The target was a barstar family protein from Methyloferula stellata.

Target sequence: MRVIELNAANWKTVGDFYAALLPELGAPEWHGDSVNALVDSMIWGEINQIDPPYRIIVRNVRDLPRDVANELNWVKHGLAKGRADFQARKNYDVVVEFEILD

Starting binder sequence: MKEFFPELLDEFFEDFKRRFPGPSEDFYPELVPELKEFLDSLGMDKPDSEEVIERFEISFEAHSPSVSNPEELFKMLQRRFIVYLDAFR

Structure prediction before any mutation:
Amino acid sequence: MRVIELNAANWKTVGDFYAALLPELGAPEWHGDSVNALVDSMIWGEINQIDPPYRIIVRNVRDLPRDVANELNWVKHGLAKGRADFQARKNYDVVVEFEILD
Amino acid sequence: MKEFFPELLDEFFEDFKRRFPGPSEDFYPELVPELKEFLDSLGMDKPDSEEVIERFEISFEAHSPSVSNPEELFKMLQRRFIVYLDAFR
Repeated sequence: MRVIELNAANWKTVGDFYAALLPELGAPEWHGDSVNALVDSMIWGEINQIDPPYRIIVRNVRDLPRDVANELNWVKHGLAKGRADFQARKNYDVVVEFEILD
Repeated sequence: MKEFFPELLDEFFEDFKRRFPGPSEDFYPELVPELKEFLDSLGMDKPDSEEVIERFEISFEAHSPSVSNPEELFKMLQRRFIVYLDAFR
């Protein structure tokens, strides 16, 4: 399984998270910066060049601004819900894991 | 609806694009009602067609602010609609 590791140590804004993640997914330049955009591209598919299965690990999160930390939690939960909803509808598990460590 | 012909969707989007060539804020209010009529014409159950439209609207709202080229926008919209249509038909 591919592991994509992101270093959050110097992130100041929510945009910094997306700027770090989206290139690793091979996302097109028109990809949105939101939880819904990530669920669409990572779970529903046919957008990014890198396809599941993969695990995303975000490290060094202790000093994140509150809005960035909140965004990471929303992404984690949104992907888990999107994965479960997709499996319920299509009877196929799109394996995308999102871990916040530290 | 048991069988879907991709050519029908291609024809729908080409016809729509000819009638509404402008930016997304001008054509999008017209697109969703016509997509609903298209799904009805395929015989799709109402609950499934409502889920297809809901997923399509979510994808449009999530990505469209980042799409600067109208041609790329229509191409993206067509591809996203196929993904959701296949998932719920």

All structures and binding effects described here were computed, not measured.

In the first round, V67→L/R80→Q was predicted to bind less strongly than the parent sequence, meaning the best design so far, and was set aside. The binder's R80, on helix 4, had formed a salt bridge with target D40, hydrogen bonded to the D40 and G45 backbones, and leaned against I47. The shorter, neutral glutamine only grazed them, while L67, in a binder loop, lost contact with target W30.

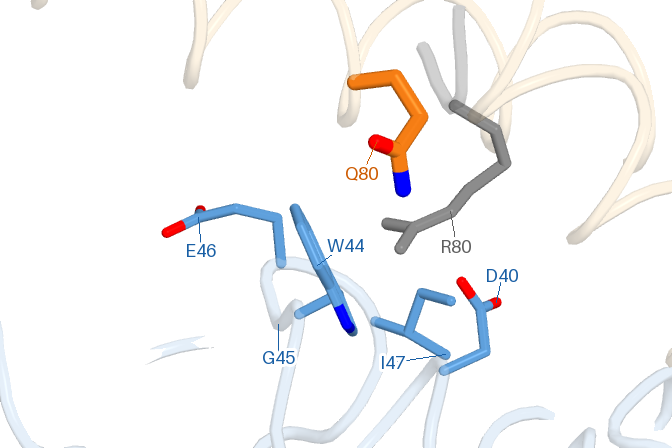
R80→Q beside target D40, W44, G45, E46 and I47, with the old side chain gray, the new one orange and target residues blue. Throughout, dashed lines are the polar contacts of just the one model drawn; the text goes by what most predictions agree on, which may be fewer bonds.

So here was the deal with V67→F/Y84→W: it bound worse in the model. The binder's Y84, also on helix 4, had hydrogen bonded to target D40 and rested against W44. Tryptophan lost that bond and hardly reached W44, and F67 let go of target W30. Bigger side chains had not bought more contact.

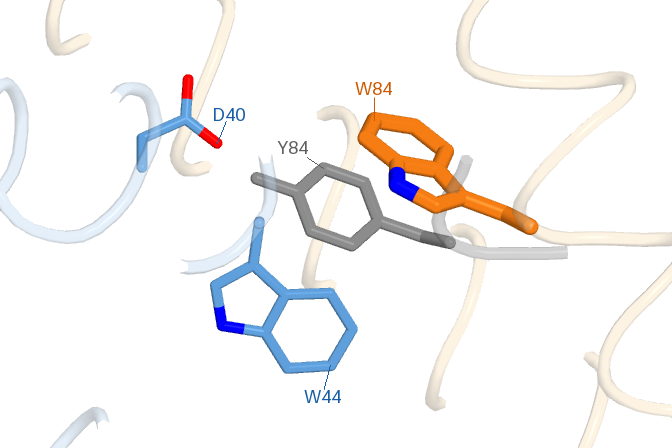
Y84→W beside target D40 and W44.

The A62→N/R80→H/R89→K variant showed much poorer predicted binding. N62 kept alanine's contacts with target N36 and A37, and the binder's residue 89 had no lasting contact either way. H80 still touched target G45 and I47 but lost the salt bridge and backbone bonds, the likeliest cause.

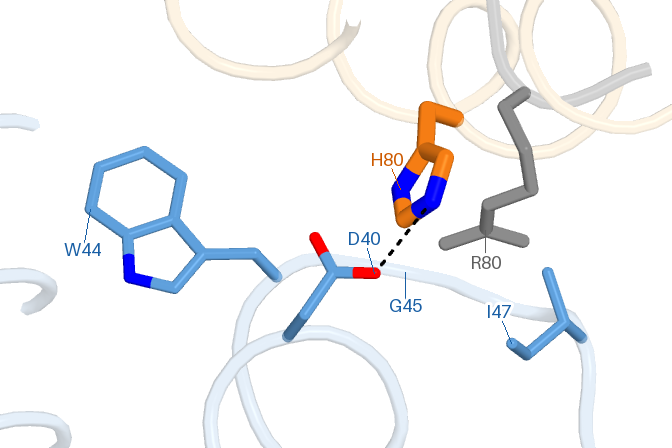
R80→H beside target D40, W44, G45 and I47, with the old binder overlaid on the new pose.

It seemed from the prediction that F20→Y/D86→E bound more strongly, and it became the parent sequence. The binder's loop residue 20 stayed off the target, and residue 86 only brushed target K90 before and after. Binder E72 newly met target W30, but the contacts did not really explain the gain.

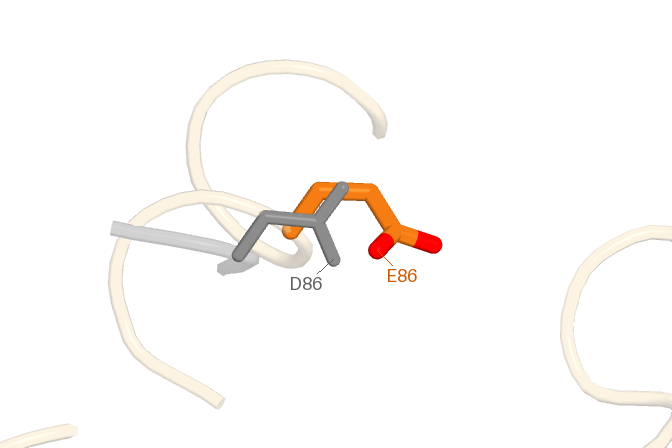
D86→E, with no target residue close enough to draw.

Here was the deal with R55→Q/H63→R/Y84→E: predicted binding was far worse, and the model could not place the binder reliably. On helix 3, R55 had lain against target W44, while H63 had nestled among target W30, H31 and A37, hydrogen bonding to D40 and the G32 backbone. Arginine may not have fitted there, and E84 may have been repelled by target D40, but the effects could not be separated.

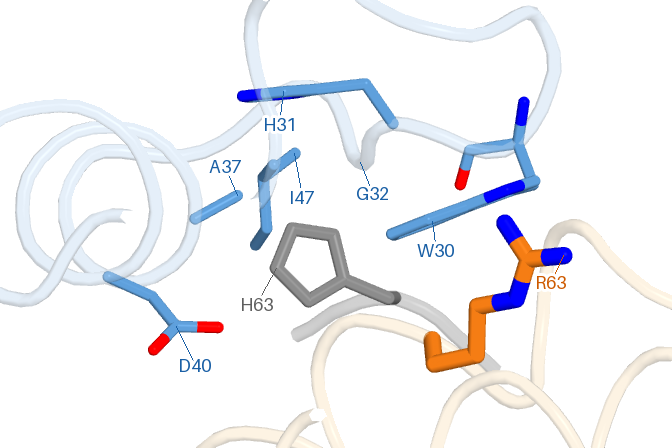
H63→R beside target W30, H31, G32, A37, D40 and I47, with the variant overlaid on the earlier design's pose.

The P6→R/P29→Q variant showed poorer predicted binding. These binder positions, on helices 1 and 2, had no lasting target contact before or after. Target R89 swapped its salt bridge from binder D48 to E51, but the contacts offered no clear explanation.

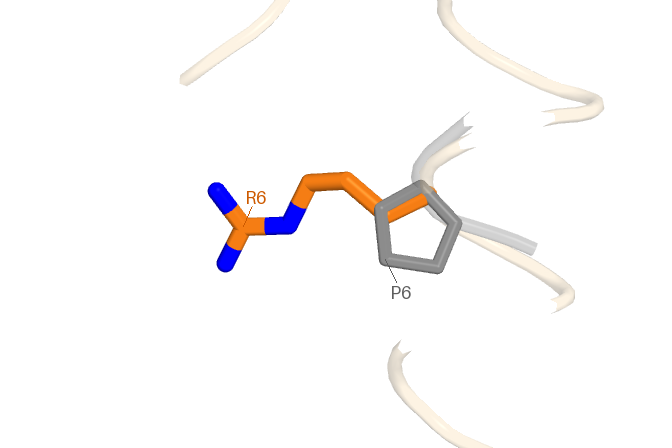
P6→R, with no target residue close enough to draw.

In the next round, M76→Y/R80→N seemed, by prediction, to bind far less strongly. On helix 4, Y76 kept methionine's contact with target W30 and added I47. N80, however, no longer held the target at all, suggesting that extra nonpolar contact could not replace the arginine's bonds.

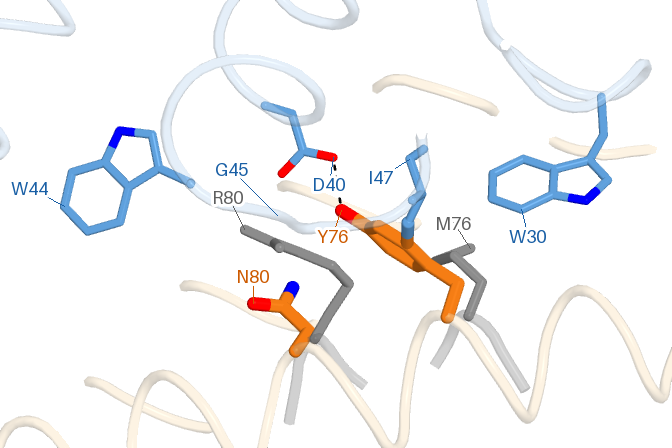
R80→N and M76→Y beside target W30, D40, W44, G45 and I47, with the old binder overlaid on the new pose.

The deal with E72→R/R80→Q/Y84→F was much worse modelled binding. R72 gave up target W30 and only skimmed E29, Q80 retained just target I47, and F84 had no lasting partner. Two of the binder's links to target D40 had disappeared together.

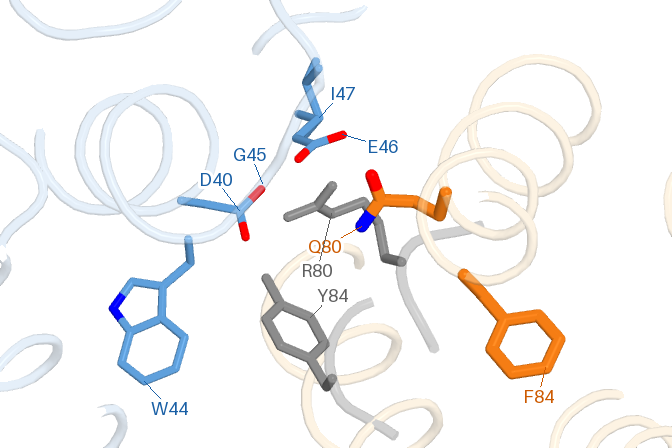
R80→Q and Y84→F beside target D40, W44, G45, E46 and I47.

The S66→K/V67→I/E72→Q variant showed better predicted binding and became the parent sequence. At the end of helix 3, serine had simply touched target W30. Lysine kept that contact and added a hydrogen bond to the target's H31 backbone and a salt bridge with D33. I67 stayed against W30, while Q72 drew back from it. A long, positive side chain plausibly suited this acidic target loop, though the three substitutions shared the credit.

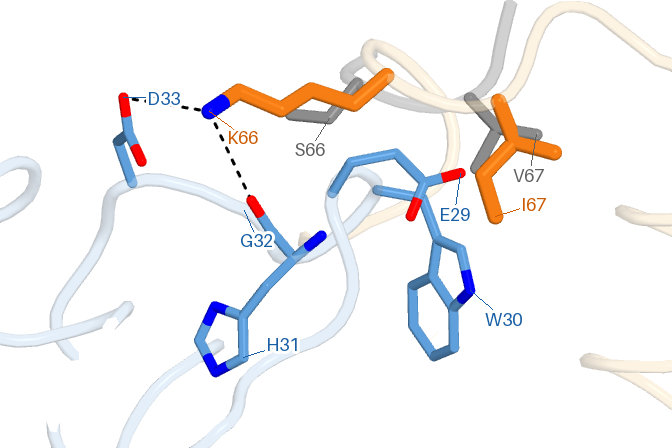
S66→K and V67→I beside target E29, W30, H31, G32 and D33.

It seemed that D48→P/M76→L/R79→L bound far less strongly in the model. L76 stayed against target W30, and L79 traded a salt bridge with target E46 for nonpolar contact with W30 and I47. P48 lost the salt bridge with target R89, and proline, lacking a backbone NH, may also have disturbed helix 3.

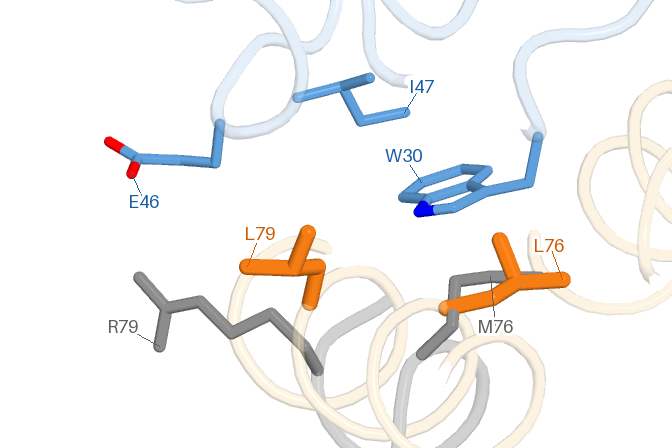
R79→L and M76→L beside target W30, E46 and I47.

So here was the deal with K66→S/R79→E/E86→D: predicted binding was worse. S66 touched target W30 but lost the bonds to H31 and D33. E79 put a negative charge where arginine had paired with target E46, and D86 lost its faint touch on target K90. Either lost salt bridge could have mattered.

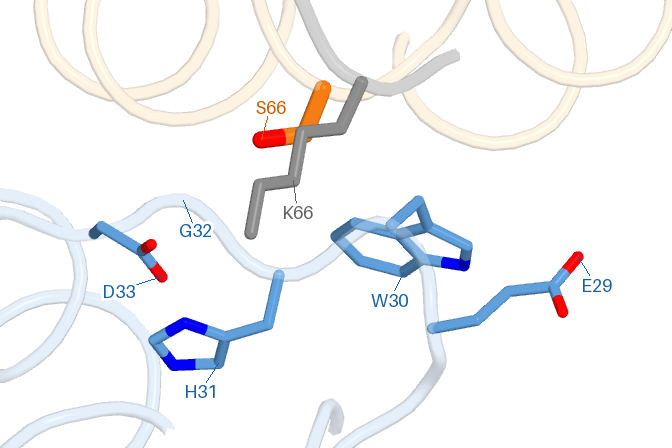
K66→S beside target E29, W30, H31, G32 and D33.

The I67→L/R80→N/Y84→K variant showed much poorer computed binding. L67 stayed on target W30, and K84 formed a salt bridge with target D40, but it left W44 and N80 made only glancing contacts. Supplying the positive charge from a neighboring helical turn apparently did not make up for those losses.

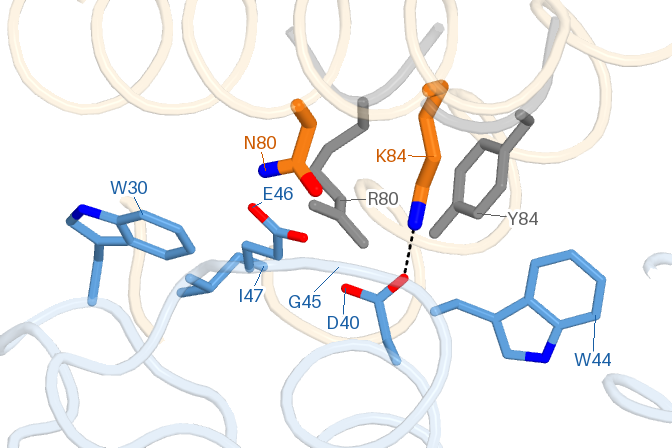
R80→N and Y84→K beside target W30, D40, W44, G45, E46 and I47.

The prediction for R79→K/R80→M/Y84→W was that it bound far less strongly. K79 and M80 both settled against target W30, abandoning the salt bridges with E46 and D40. W84 lay against target W44 and G45 without bonding to D40. Methionine offered much of arginine's length but none of its charge.

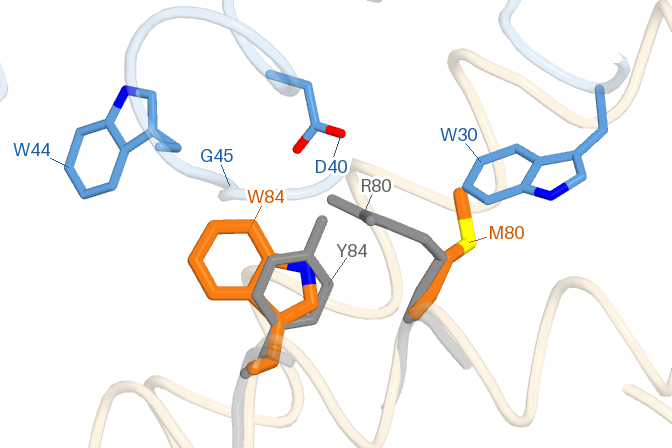
R80→M and Y84→W beside target W30, D40, W44 and G45, with the old binder overlaid on the new pose.

Here was the deal with H63→A/Y84→M: it bound far worse in the model, which found no trustworthy arrangement for the complex. Alanine removed the ring that had sat among target W30, H31 and A37, and neither new side chain could replace the hydrogen bonds to D40. Both rounds that replaced H63 had ended this way, although both also changed Y84.

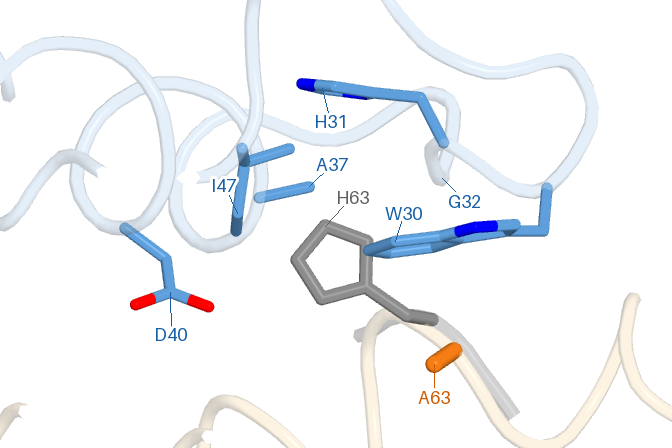
H63→A beside target W30, H31, G32, A37, D40 and I47.

The R79→N/Y84→E variant showed much poorer predicted binding. N79 touched target E46 without a salt bridge, and E84 left target D40 and W44 to pair with K90. That new ion pair was apparently a poor exchange for an aromatic contact and the lost polar bonds.

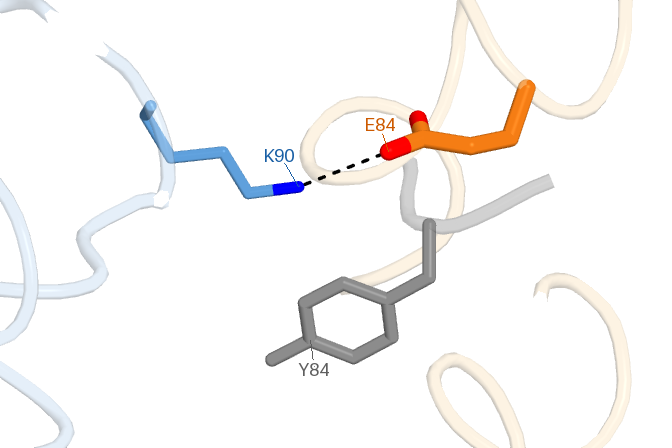
Y84→E beside target K90, with the old binder overlaid on the new pose.

It seemed that E57→R/R80→Q/Y84→F, too, bound far less strongly in the model. Binder residue 57, on helix 3, stayed clear of the target. Q80 managed a hydrogen bond to target D40 but lost the salt bridge and the hold on G45 and I47, while F84 scarcely met target D40 or W44.

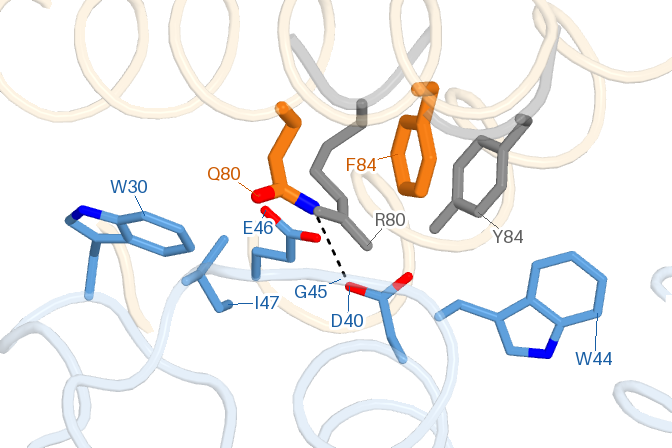
R80→Q and Y84→F beside target W30, D40, W44, G45, E46 and I47.

The deal with K66→L/I67→V was much worse predicted binding. Both new side chains still touched target W30, but leucine could not bond to the target's H31 backbone or D33. This supported a role for the lysine's charged tip, though position 67 had also shrunk.

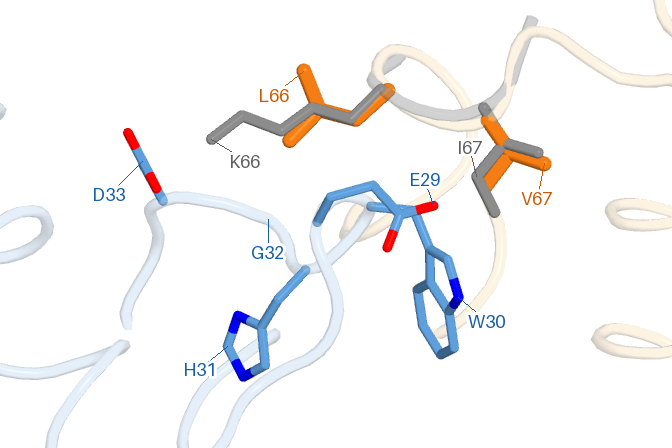
K66→L and I67→V beside target E29, W30, H31, G32 and D33.

The E57→R/Y84→F variant showed essentially unchanged predicted binding and was not carried forward. R57 made no lasting contact, and F84 lost the hydrogen bond to target D40 but stayed against W44, so the hydroxyl looked dispensable. This variant differed from E57→R/R80→Q/Y84→F only in keeping R80, which tied that earlier large drop to R80→Q.

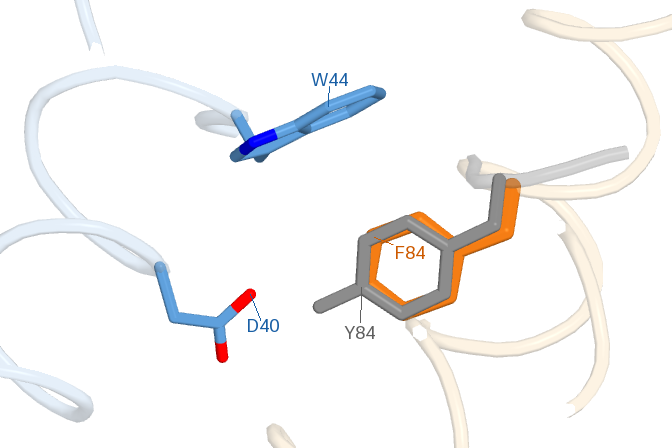
Y84→F beside target D40 and W44.

It seemed from the prediction that Y84→F/L85→F bound more strongly, and it became the parent sequence. F84 again kept target W44 without the bond to D40, and neighboring residue 85 had no lasting target contact before or after. Binder H63 gained contact with target I47, and A87 a backbone hydrogen bond to target K90, but both had also appeared in the previous round. F85 may have helped indirectly, though the contacts did not show how.

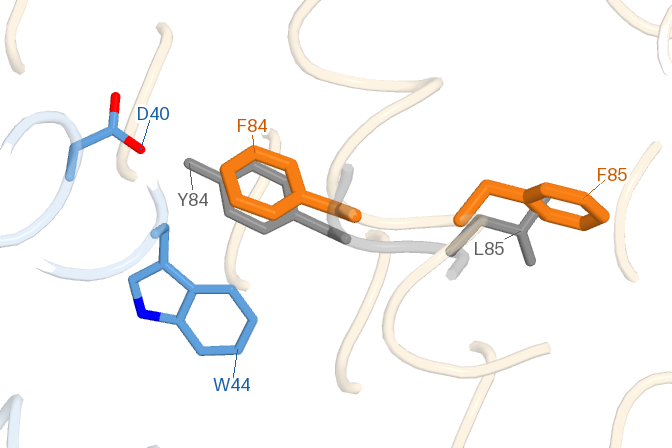
Y84→F and L85→F beside target D40 and W44.

That was the best design overall, carrying F20→Y/S66→K/V67→I/E72→Q/Y84→F/L85→F/D86→E. It was predicted to bind far better than the starting design, with a confidently modelled interface.

Final binder sequence: MKEFFPELLDEFFEDFKRRYPGPSEDFYPELVPELKEFLDSLGMDKPDSEEVIERFEISFEAHSPKISNPEQLFKMLQRRFIVFFEAFR

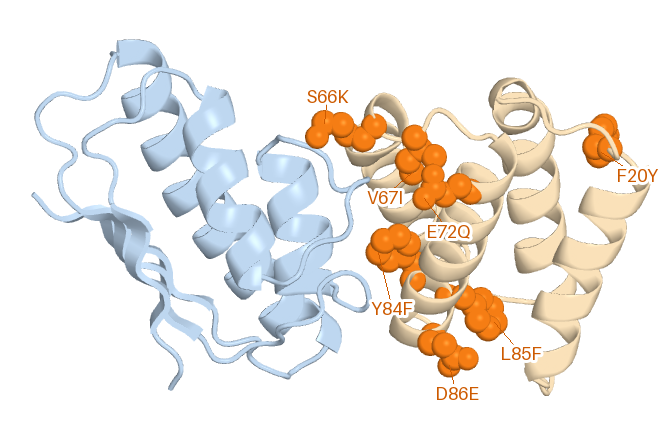
The final complex, with the target pale blue, the binder pale orange and side chains that differ from the start as orange spheres.

Taken together, the predictions favored a binder whose helices 3 and 4 surrounded target D40 with polar partners: S59, H63 and, most clearly, R80. Position 80 called for arginine, which could pair with the acid and reach the target backbone as well. Histidine was favored at 63, although it was never replaced alone.

Around that center, the predictions favored lysine at binder position 66, reaching target H31 and D33, and the nonpolar I67 and M76 against target W30. Target W44 was covered by binder R55, F88 and a single aromatic ring at 84, where phenylalanine served without tyrosine's hydroxyl. Binder I58 and A62 lay against target N36, and E51 paired with target R89.

The changes to avoid were replacing R80 or H63, removing the positive charge at 66 or 79, and putting tryptophan, methionine or a charged residue at 84. Most were tested only in combination, but every variant carrying one was predicted to bind less well, even when it made new contacts elsewhere.